# Editing a nanobody against Rv0484c

The target is the uncharacterized oxidoreductase Rv0484c from Mycobacterium tuberculosis.

Target sequence: MTTIGTRKRVAVVTGASSGIGEATARTLAAQGFHVVAVARRADRITALANQIGGTAIVADVTDDAAVEALARALSRVDVLVNNAGGAKGLQFVADADLEHWRWMWDTNVLGTLRVTRALLPKLIDSGDGLIVTVTSIAAIEVYDGGAGYTAAKHAQGALHRTLRGELLGKPVRLTEIAPGAVETEFSLVRFDGDQQRADAVYAGMTPLVAADVAEVIGFVATRPSHVNLDQIVIRPRDQASASRRATHPVR

Starting nanobody, numbered sequentially along the chain: QVQLVESGGGSVQAGGSLRLSCVASGDISRFVVVGWFRQAPGKEREGVAALNRLDGLTYYADSVKGRFTVSLDNAKNTVYLQMNSLKPEDTALYYCAADEVWDSDYPFDDDDTYWGQGTQVTVSA

Backbone model:
Amino acid sequence: MTTIGTRKRVAVVTGASSGIGEATARTLAAQGFHVVAVARRADRITALANQIGGTAIVADVTDDAAVEALARALSRVDVLVNNAGGAKGLQFVADADLEHWRWMWDTNVLGTLRVTRALLPKLIDSGDGLIVTVTSIAAIEVYDGGAGYTAAKHAQGALHRTLRGELLGKPVRLTEIAPGAVETEFSLVRFDGDQQRADAVYAGMTPLVAADVAEVIGFVATRPSHVNLDQIVIRPRDQASASRRATHPVR
Amino acid sequence: QVQLVESGGGSVQAGGSLRLSCVASGDISRFVVVGWFRQAPGKEREGVAALNRLDGLTYYADSVKGRFTVSLDNAKNTVYLQMNSLKPEDTALYYCAADEVWDSDYPFDDDDTYWGQGTQVTVSA
Repeated sequence: MTTIGTRKRVAVVTGASSGIGEATARTLAAQGFHVVAVARRADRITALANQIGGTAIVADVTDDAAVEALARALSRVDVLVNNAGGAKGLQFVADADLEHWRWMWDTNVLGTLRVTRALLPKLIDSGDGLIVTVTSIAAIEVYDGGAGYTAAKHAQGALHRTLRGELLGKPVRLTEIAPGAVETEFSLVRFDGDQQRADAVYAGMTPLVAADVAEVIGFVATRPSHVNLDQIVIRPRDQASASRRATHPVR
Repeated sequence: QVQLVESGGGSVQAGGSLRLSCVASGDISRFVVVGWFRQAPGKEREGVAALNRLDGLTYYADSVKGRFTVSLDNAKNTVYLQMNSLKPEDTALYYCAADEVWDSDYPFDDDDTYWGQGTQVTVSA
């Protein structure tokens, strides 16, 4: 195992195998960062790392030992993008499944905590660190069926804001990115040698694409060291909240 | 324990319509992603349509876009596929699929997917 010790600034991106994480990895690499792509799917992040000249490290953010090994593999960290996360179930509160709630808490909240605390010493030692936490508008809003997910995302936001205060006087900036609806990759077919393909269809609204969010993260990562962008909420123009959107005729 | 049961398949002439139904045994609110796959004889199974209930986005294969619509009736625990303007190429065994999880690493993971047994659709020229 080779310790990563490049002259380039190093950006760690969790949840890098698809979606916002993959797009962010590509964006930061294009801006001159050496990107460490972190995810559970070895084949996806290895392919990504080869394409962008980065490093792939397999780790599940819910696994203490894997996160500890990730930290030991890195000699410097300048940027951390906490993007790994997910939702499980959509039951109303009265019908809540506690295993679903535990899963969302462990993945979104504790997963962010594990990676952040493991890499924080290196972020501080970099002299110009940045932590980007990708939450969701679910971190600032609630909706029917979303109690478990919104609770976890609100908690992720609270963790981020608490750390912002604790790091005063240290050379580390912190930015929360809270996206609305983002088109995600959907795997439609298992073919030998063929690429799987999914297109999000307008439900009368044009969603964000992963690149829209990644471009904002790239802008954040290239600000001067004294400029802290605290929270950026980004939504499709036609989405005013989690539950309110305008629709247009589908062609 | 959770079972998905499809119905509504059958034979139809090209240009016709069918509506497939998929009834879940249990609370459909456990599933974040629901959808439909199909498999023609001698071919790999392919995705047709999906609904991500977290954000309300729907997804369609290019070959069915504009002709098929996926929807959900929570009160009946039922996922539908409305198929219009059917073509002989749409002939296949259609499977309902559901997943409890959406996360950043699994845009629809086949290891955690619940599958129905399928319903046959045959479209004659």

Every structure and outcome here is a computer prediction, and nothing said about binding has been measured.

## G56L+L57S+D103L

How does this mutant compare with the starting design? It scores below it, so the start remains the running best. In CDR3, L103 packs against target W103 but gives up the aspartate's salt bridge to target R40. In CDR2, S57 trades contact with target P207 for a hydrogen bond to the target's V182 backbone, while L56 only grazes the surface. The pose shifts, making blame hard to assign.

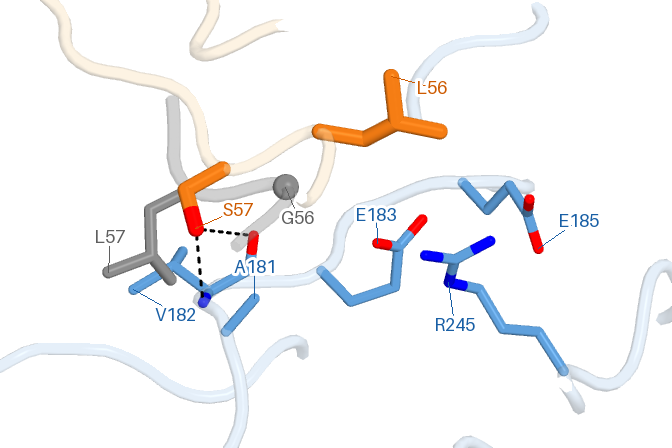
L57S and G56L near target V182, E183 and R245, with the old binder laid onto the new pose, old side chains gray, new ones orange and target residues blue. Here and below, any dashes link polar atoms that lie close in one sampled model; the text goes by what most predictions agree on, which may be fewer bonds.

## S29H+D105S+P107Q

What comes of one edit in CDR1 and two in CDR3? The mutant scores level with the running best and is set aside. H29 keeps the backbone hydrogen bond to target L90. S105 loses the salt bridge to target R40 but still bonds to target S17. Both S105 and Q107 gain hydrogen bonds to target R41, which may compensate.

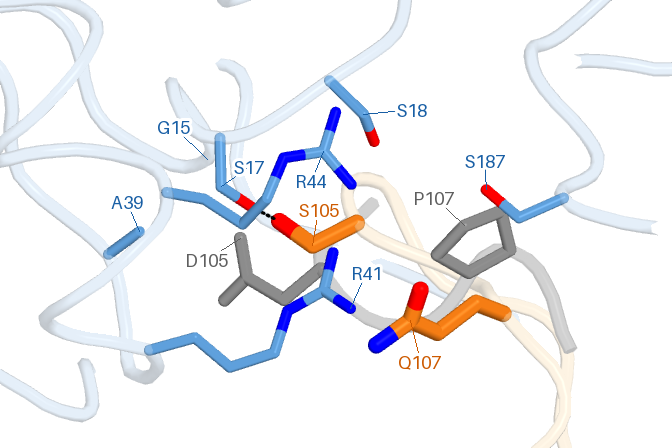
D105S and P107Q near target S17, S18 and R41.

## S29Y+Y59M+D105N

Does editing all three CDRs change the picture? The mutant scores about the same, and the start stays. Y29 also keeps the backbone bond to target L90. M59 in CDR2 lacks tyrosine's hydrogen bond to target T184 but still packs against target F186. Neutral N105 holds on to target S17 without the salt bridge, so a charge here appears dispensable.

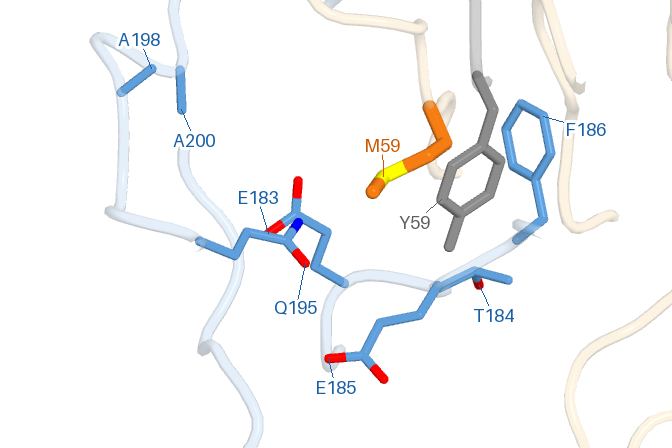
Y59M near target T184, F186 and A200.

## Y59G+D105N+F108D

Where does this combination land? It scores below the running best, and the pose moves. G59 has no side chain to lay against target F186, and D108 in CDR3 leaves that same ring for a salt bridge with target R40. N105 now rests on target A84. Since D105N was tolerated in the previous mutant, stripping two aromatic partners from target F186 is the likelier cause.

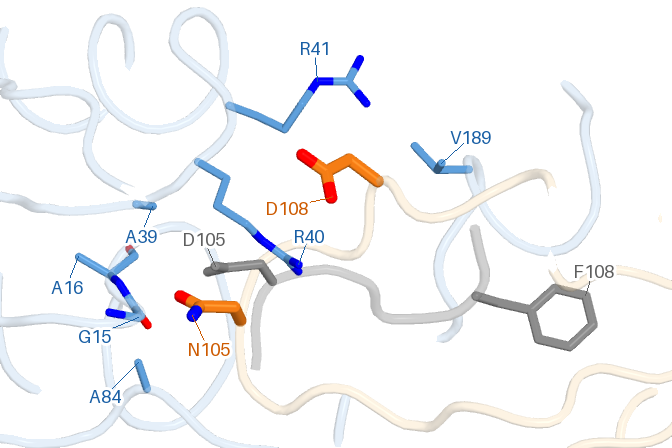
D105N and F108D near target R40, R41 and A84.

## S29P+R30S+D105Y

How do proline, serine and tyrosine fare here? Together they score below the running best. Proline has no backbone NH to donate, and P29 loses the bond to target L90. S30 picks up a bond to that residue but abandons arginine's salt bridge with target D97. Y105 leans on target R40, losing both that salt bridge and the bond to target S17. Any of these losses could contribute.

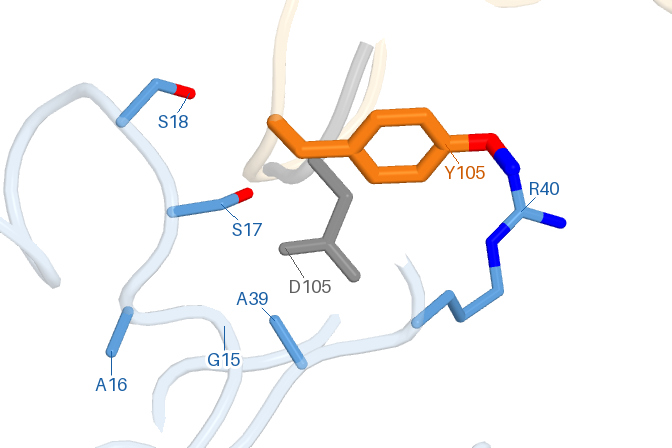
D105Y near target S17, S18 and R40.

## R30Y+V32L+L57Q

What happens with these CDR1 and CDR2 edits? This mutant scores below the running best, which is still the start. Y30 hydrogen-bonds to target D97 but cannot pair with its charge. The larger L32 extends its packing to target A87, while binder L54 loses target A87 and Y149, possibly through crowding. Q57 keeps target P207 and adds target M205. Touching more residues does not guarantee a better design.

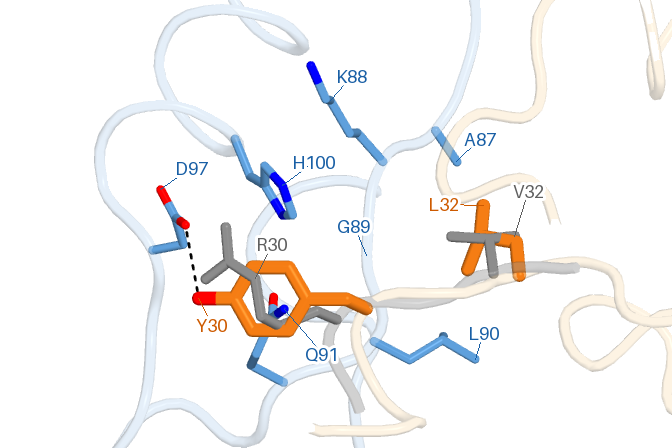
V32L and R30Y near target A87 to Q91, D97 and H100.

## S29R+D55N+V101T

How does this trio measure up? It scores above the start and becomes the running best. R29 retains the backbone bond to target L90, and its long side chain packs against target F92. In CDR2, where aspartate made only glancing contact, N55 rests on target A181 and bonds through its backbone to target R245. T101 in CDR3 preserves valine's branched shape and its contact with target W103. The added contacts may explain the gain, though no edit is isolated.

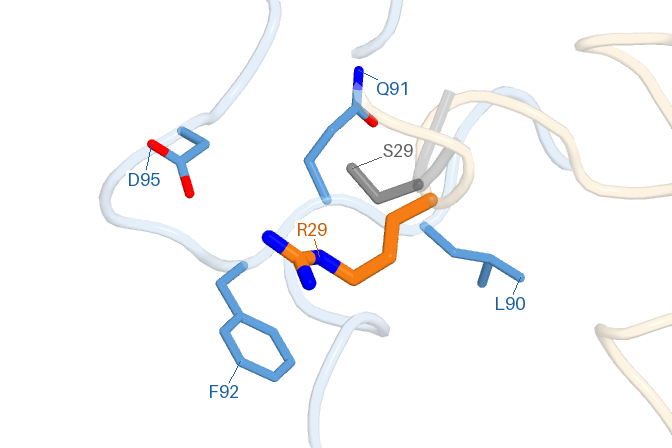
S29R near target L90, Q91 and F92.

## Y59E+Y106F+P107R

What follows when two tyrosines and a proline are replaced? The mutant scores on a par with the running best, in a shifted pose, and is not kept. E59 leaves target F186 but hydrogen-bonds to target T184. F106 loses tyrosine's hydrogen bond to target R44. R107 forms a salt bridge with target D43 yet sits near the like charges of target R41 and R44, so gains and costs may cancel.

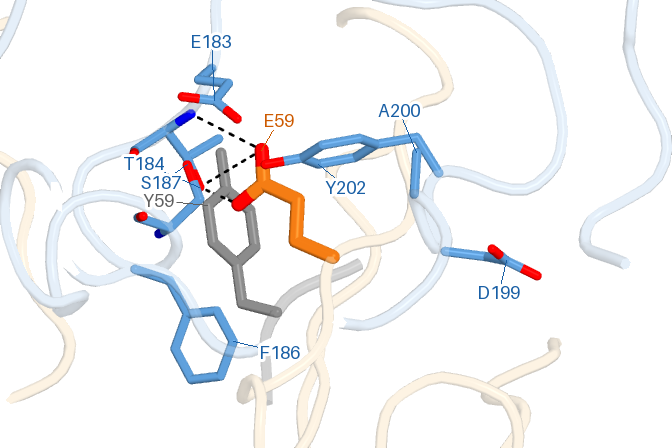
Y59E near target T184, F186 and Y202.

## N52D+T58P+Y106G

What is the effect of these three edits? The mutant scores above the running best and takes its place. D52 in CDR2, like the asparagine before it, has no stable contact here. P58 exchanges hydrogen bonds to target V201 for packing against target A203, and G106 gives up target R41 and R44. Elsewhere, binder E100 gains a salt bridge to target K88, and binder D105 packs against target R41. The edited residues' contacts do not explain the gain; a change in loop shape might.

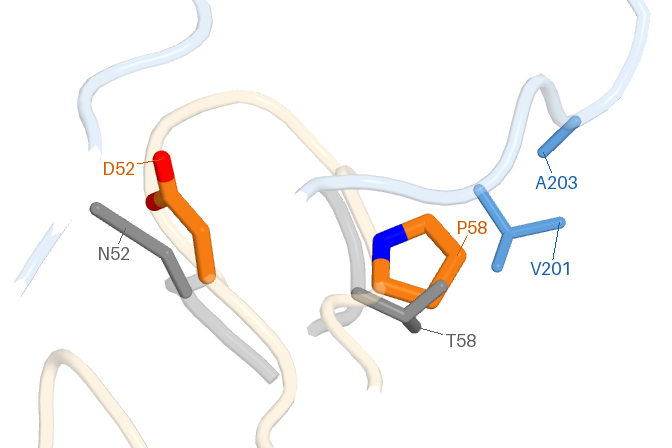
T58P and N52D, with target V201 and A203.

## P58A+W102I+G106K

Does this set of edits shift the outcome? The mutant scores much the same and is left behind. A58 loses the packing against target A203, and K106 only brushes target R40 and R41. In CDR3, I102 keeps the backbone bond that tryptophan made to target A87, suggesting that the large ring is unnecessary.

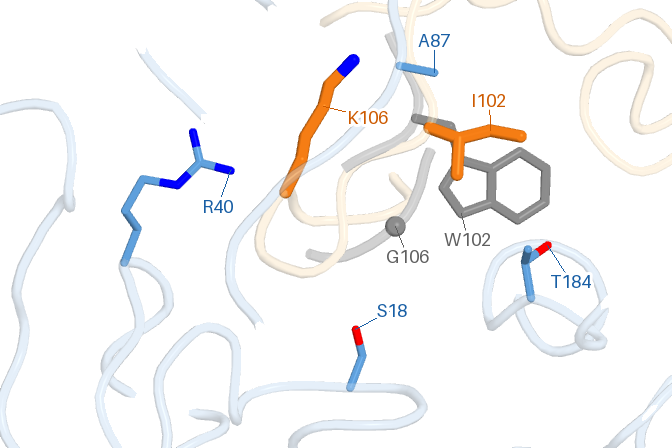
W102I and G106K near target S18, R40, A87 and T184.

## N55R+P58K+D103S

How does a more positively charged mutant do? It scores even with the running best, which stays. R55 keeps the backbone bond to target R245, and K58 restores one to target V201. S103 loses the salt bridge to target R40 and the packing against target W103. That bridge can evidently be spared, at least alongside these other edits.

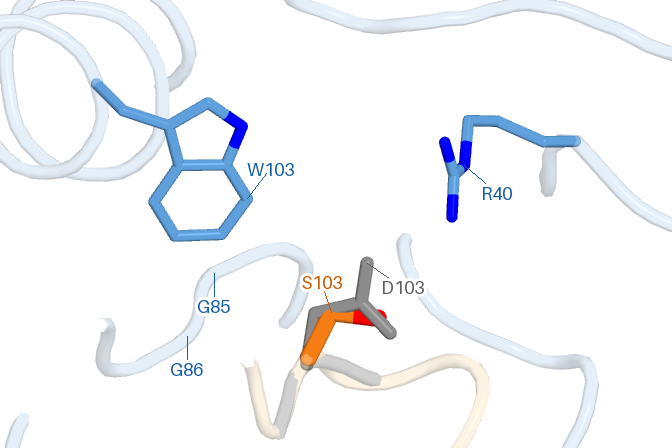
D103S near target R40, G85, G86 and W103.

## P107I+D112H

What does this pair of CDR3 edits bring? Their mutant scores alongside the running best and is not adopted. I107 keeps a nonpolar side chain against target F186 and adds target T184. H112 loses its salt bridge to target K88, as does binder E100. The extra packing may offset this, or those bridges may matter little.

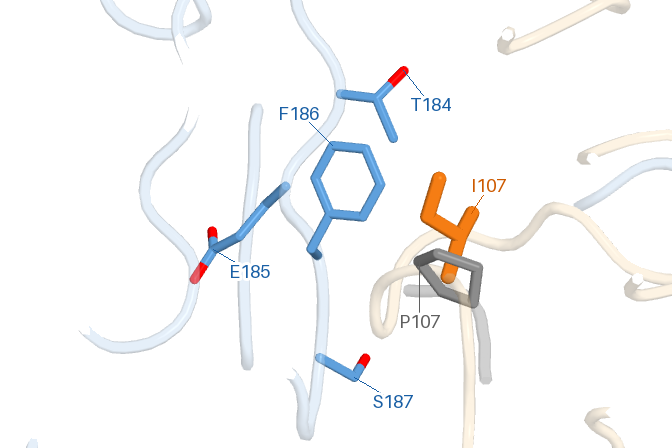
P107I near target T184 and F186.

## G56S+P107Q

And with two polar replacements? The mutant scores neither above nor below the running best, so nothing is carried forward. S56 gains a hydrogen bond to target R245 through its backbone, while Q107 loses proline's packing against target F186. That ring seems able to spare this one partner.

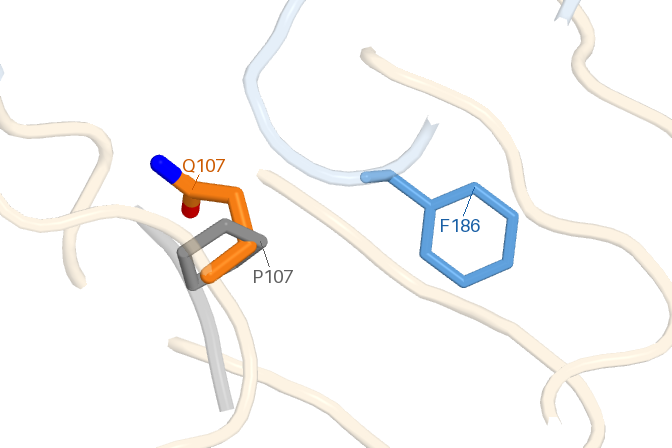
P107Q with target F186.

## F31V+D103G

What happens when two side chains shrink? The mutant scores below the running best and is dropped. In CDR1, V31 merely skims target L90, as phenylalanine did. G103 loses target R40 and W103, and the pose shifts. Serine was tolerated here, so the missing salt bridge is an incomplete explanation. Glycine may loosen CDR3, or F31 may support the nanobody's own structure.

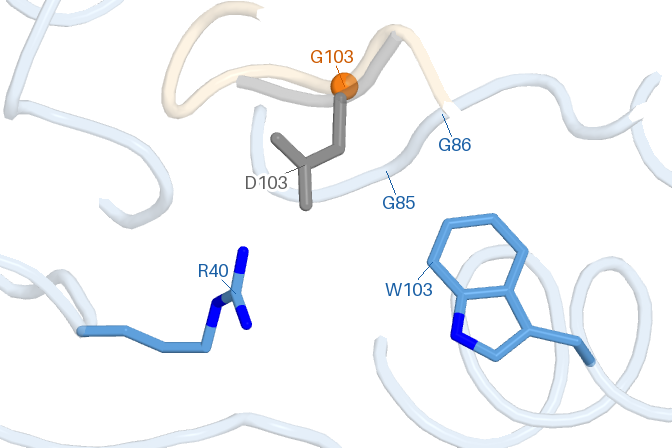
D103G near target R40, G85, G86 and W103.

## V32S+T101I

Does moving a hydroxyl from CDR3 to CDR1 matter? This mutant scores level, leaving the running best in place. S32 replaces packing along target K88 to L90 with a hydrogen bond to the target's G89 backbone. I101 loses a hydrogen bond to target K88 but packs against it and target W103. Both sites appear to accept polar or nonpolar side chains.

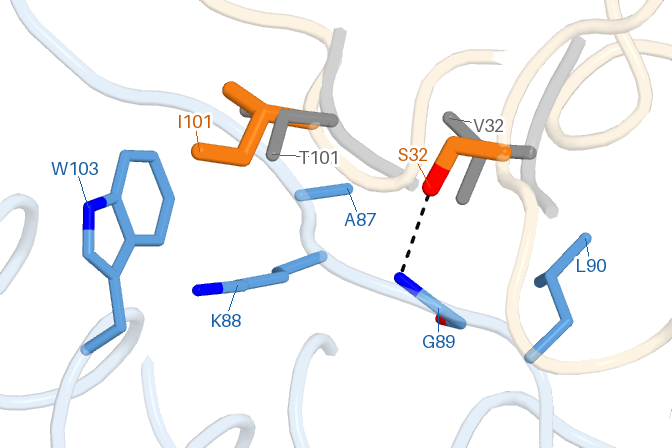
V32S and T101I near target K88, G89, L90 and W103.

## D27E+G56W+D112T

Where do these edits leave the design? It scores about the same despite a shifted pose, and the running best stands. E27 in CDR1 remains near the like charge of target D95. W56, for all its bulk, hardly reaches target R245. T112 loses the salt bridge to target K88, again without an evident penalty.

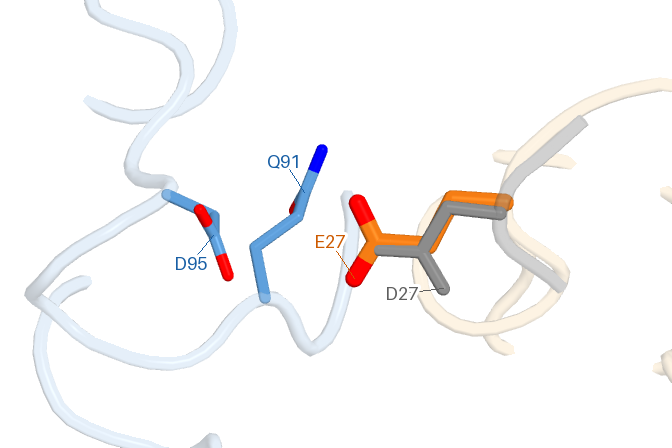
D27E near target Q91 and D95.

## W102L+S104N

How does this CDR3 pair compare? It scores above the running best and replaces it. L102 preserves the backbone bond to target A87. N104 keeps serine's backbone bonds to target S17 and S18, adds packing against target A84, and hydrogen-bonds to the backbone of target N83 and G85. An amide can both donate and accept hydrogen bonds, which plausibly suits these exposed loop backbones, but the two edits share the credit.

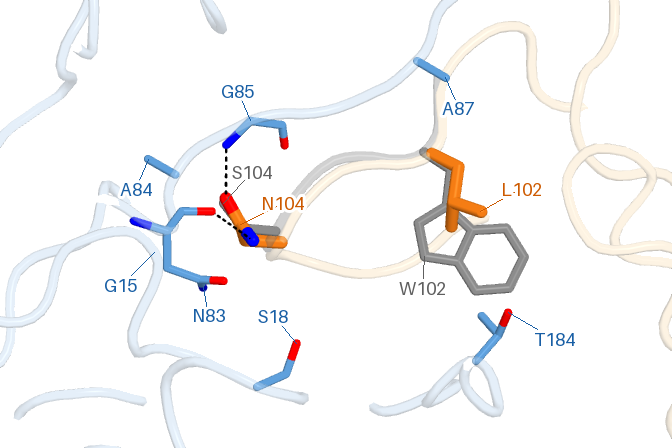
S104N and W102L near target G15, S18, N83 to G85 and A87.

## The overall best design

The best design carries S29R+N52D+D55N+T58P+V101T+W102L+S104N+Y106G. It scores far above the start, and its interface is predicted with confidence.

Final sequence: QVQLVESGGGSVQAGGSLRLSCVASGDIRRFVVVGWFRQAPGKEREGVAALDRLNGLPYYADSVKGRFTVSLDNAKNTVYLQMNSLKPEDTALYYCAADETLDNDGPFDDDDTYWGQGTQVTVSA

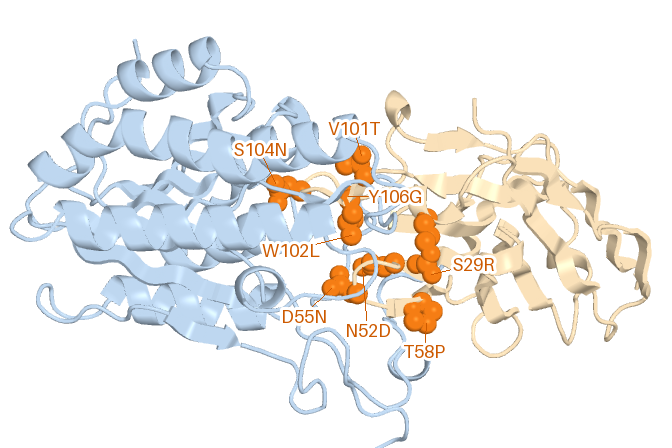
The whole final complex, with the target pale blue, the binder pale orange and side chains that differ from the start as orange spheres.

## What this target wants from a binder

The predictions favor backbone pairing along the target's A87 to L90 stretch, through binder positions 29, 100 and 102. Arginine suits 29, leucine suffices at 102, and valine, threonine or isoleucine at 101 covers target W103. The target's S17, S18 and N83 to G85 loops favor compact hydrogen-bonding residues, such as binder N104 and D105.

Target F186 is best kept covered, with binder Y59 and F108 among its partners. Binder R30 complements target D97, and both mutants replacing it score lower. Aspartates at binder 103 and 105 suit target R40, although each can be exchanged for a small polar residue in some combinations. Binder positions 106, 107 and 112 look permissive.

The predictions argue against losing both aromatics at binder 59 and 108, proline at 29, tyrosine at 105, and glycine or leucine at 103. Each came with other edits, so these warnings remain inferences.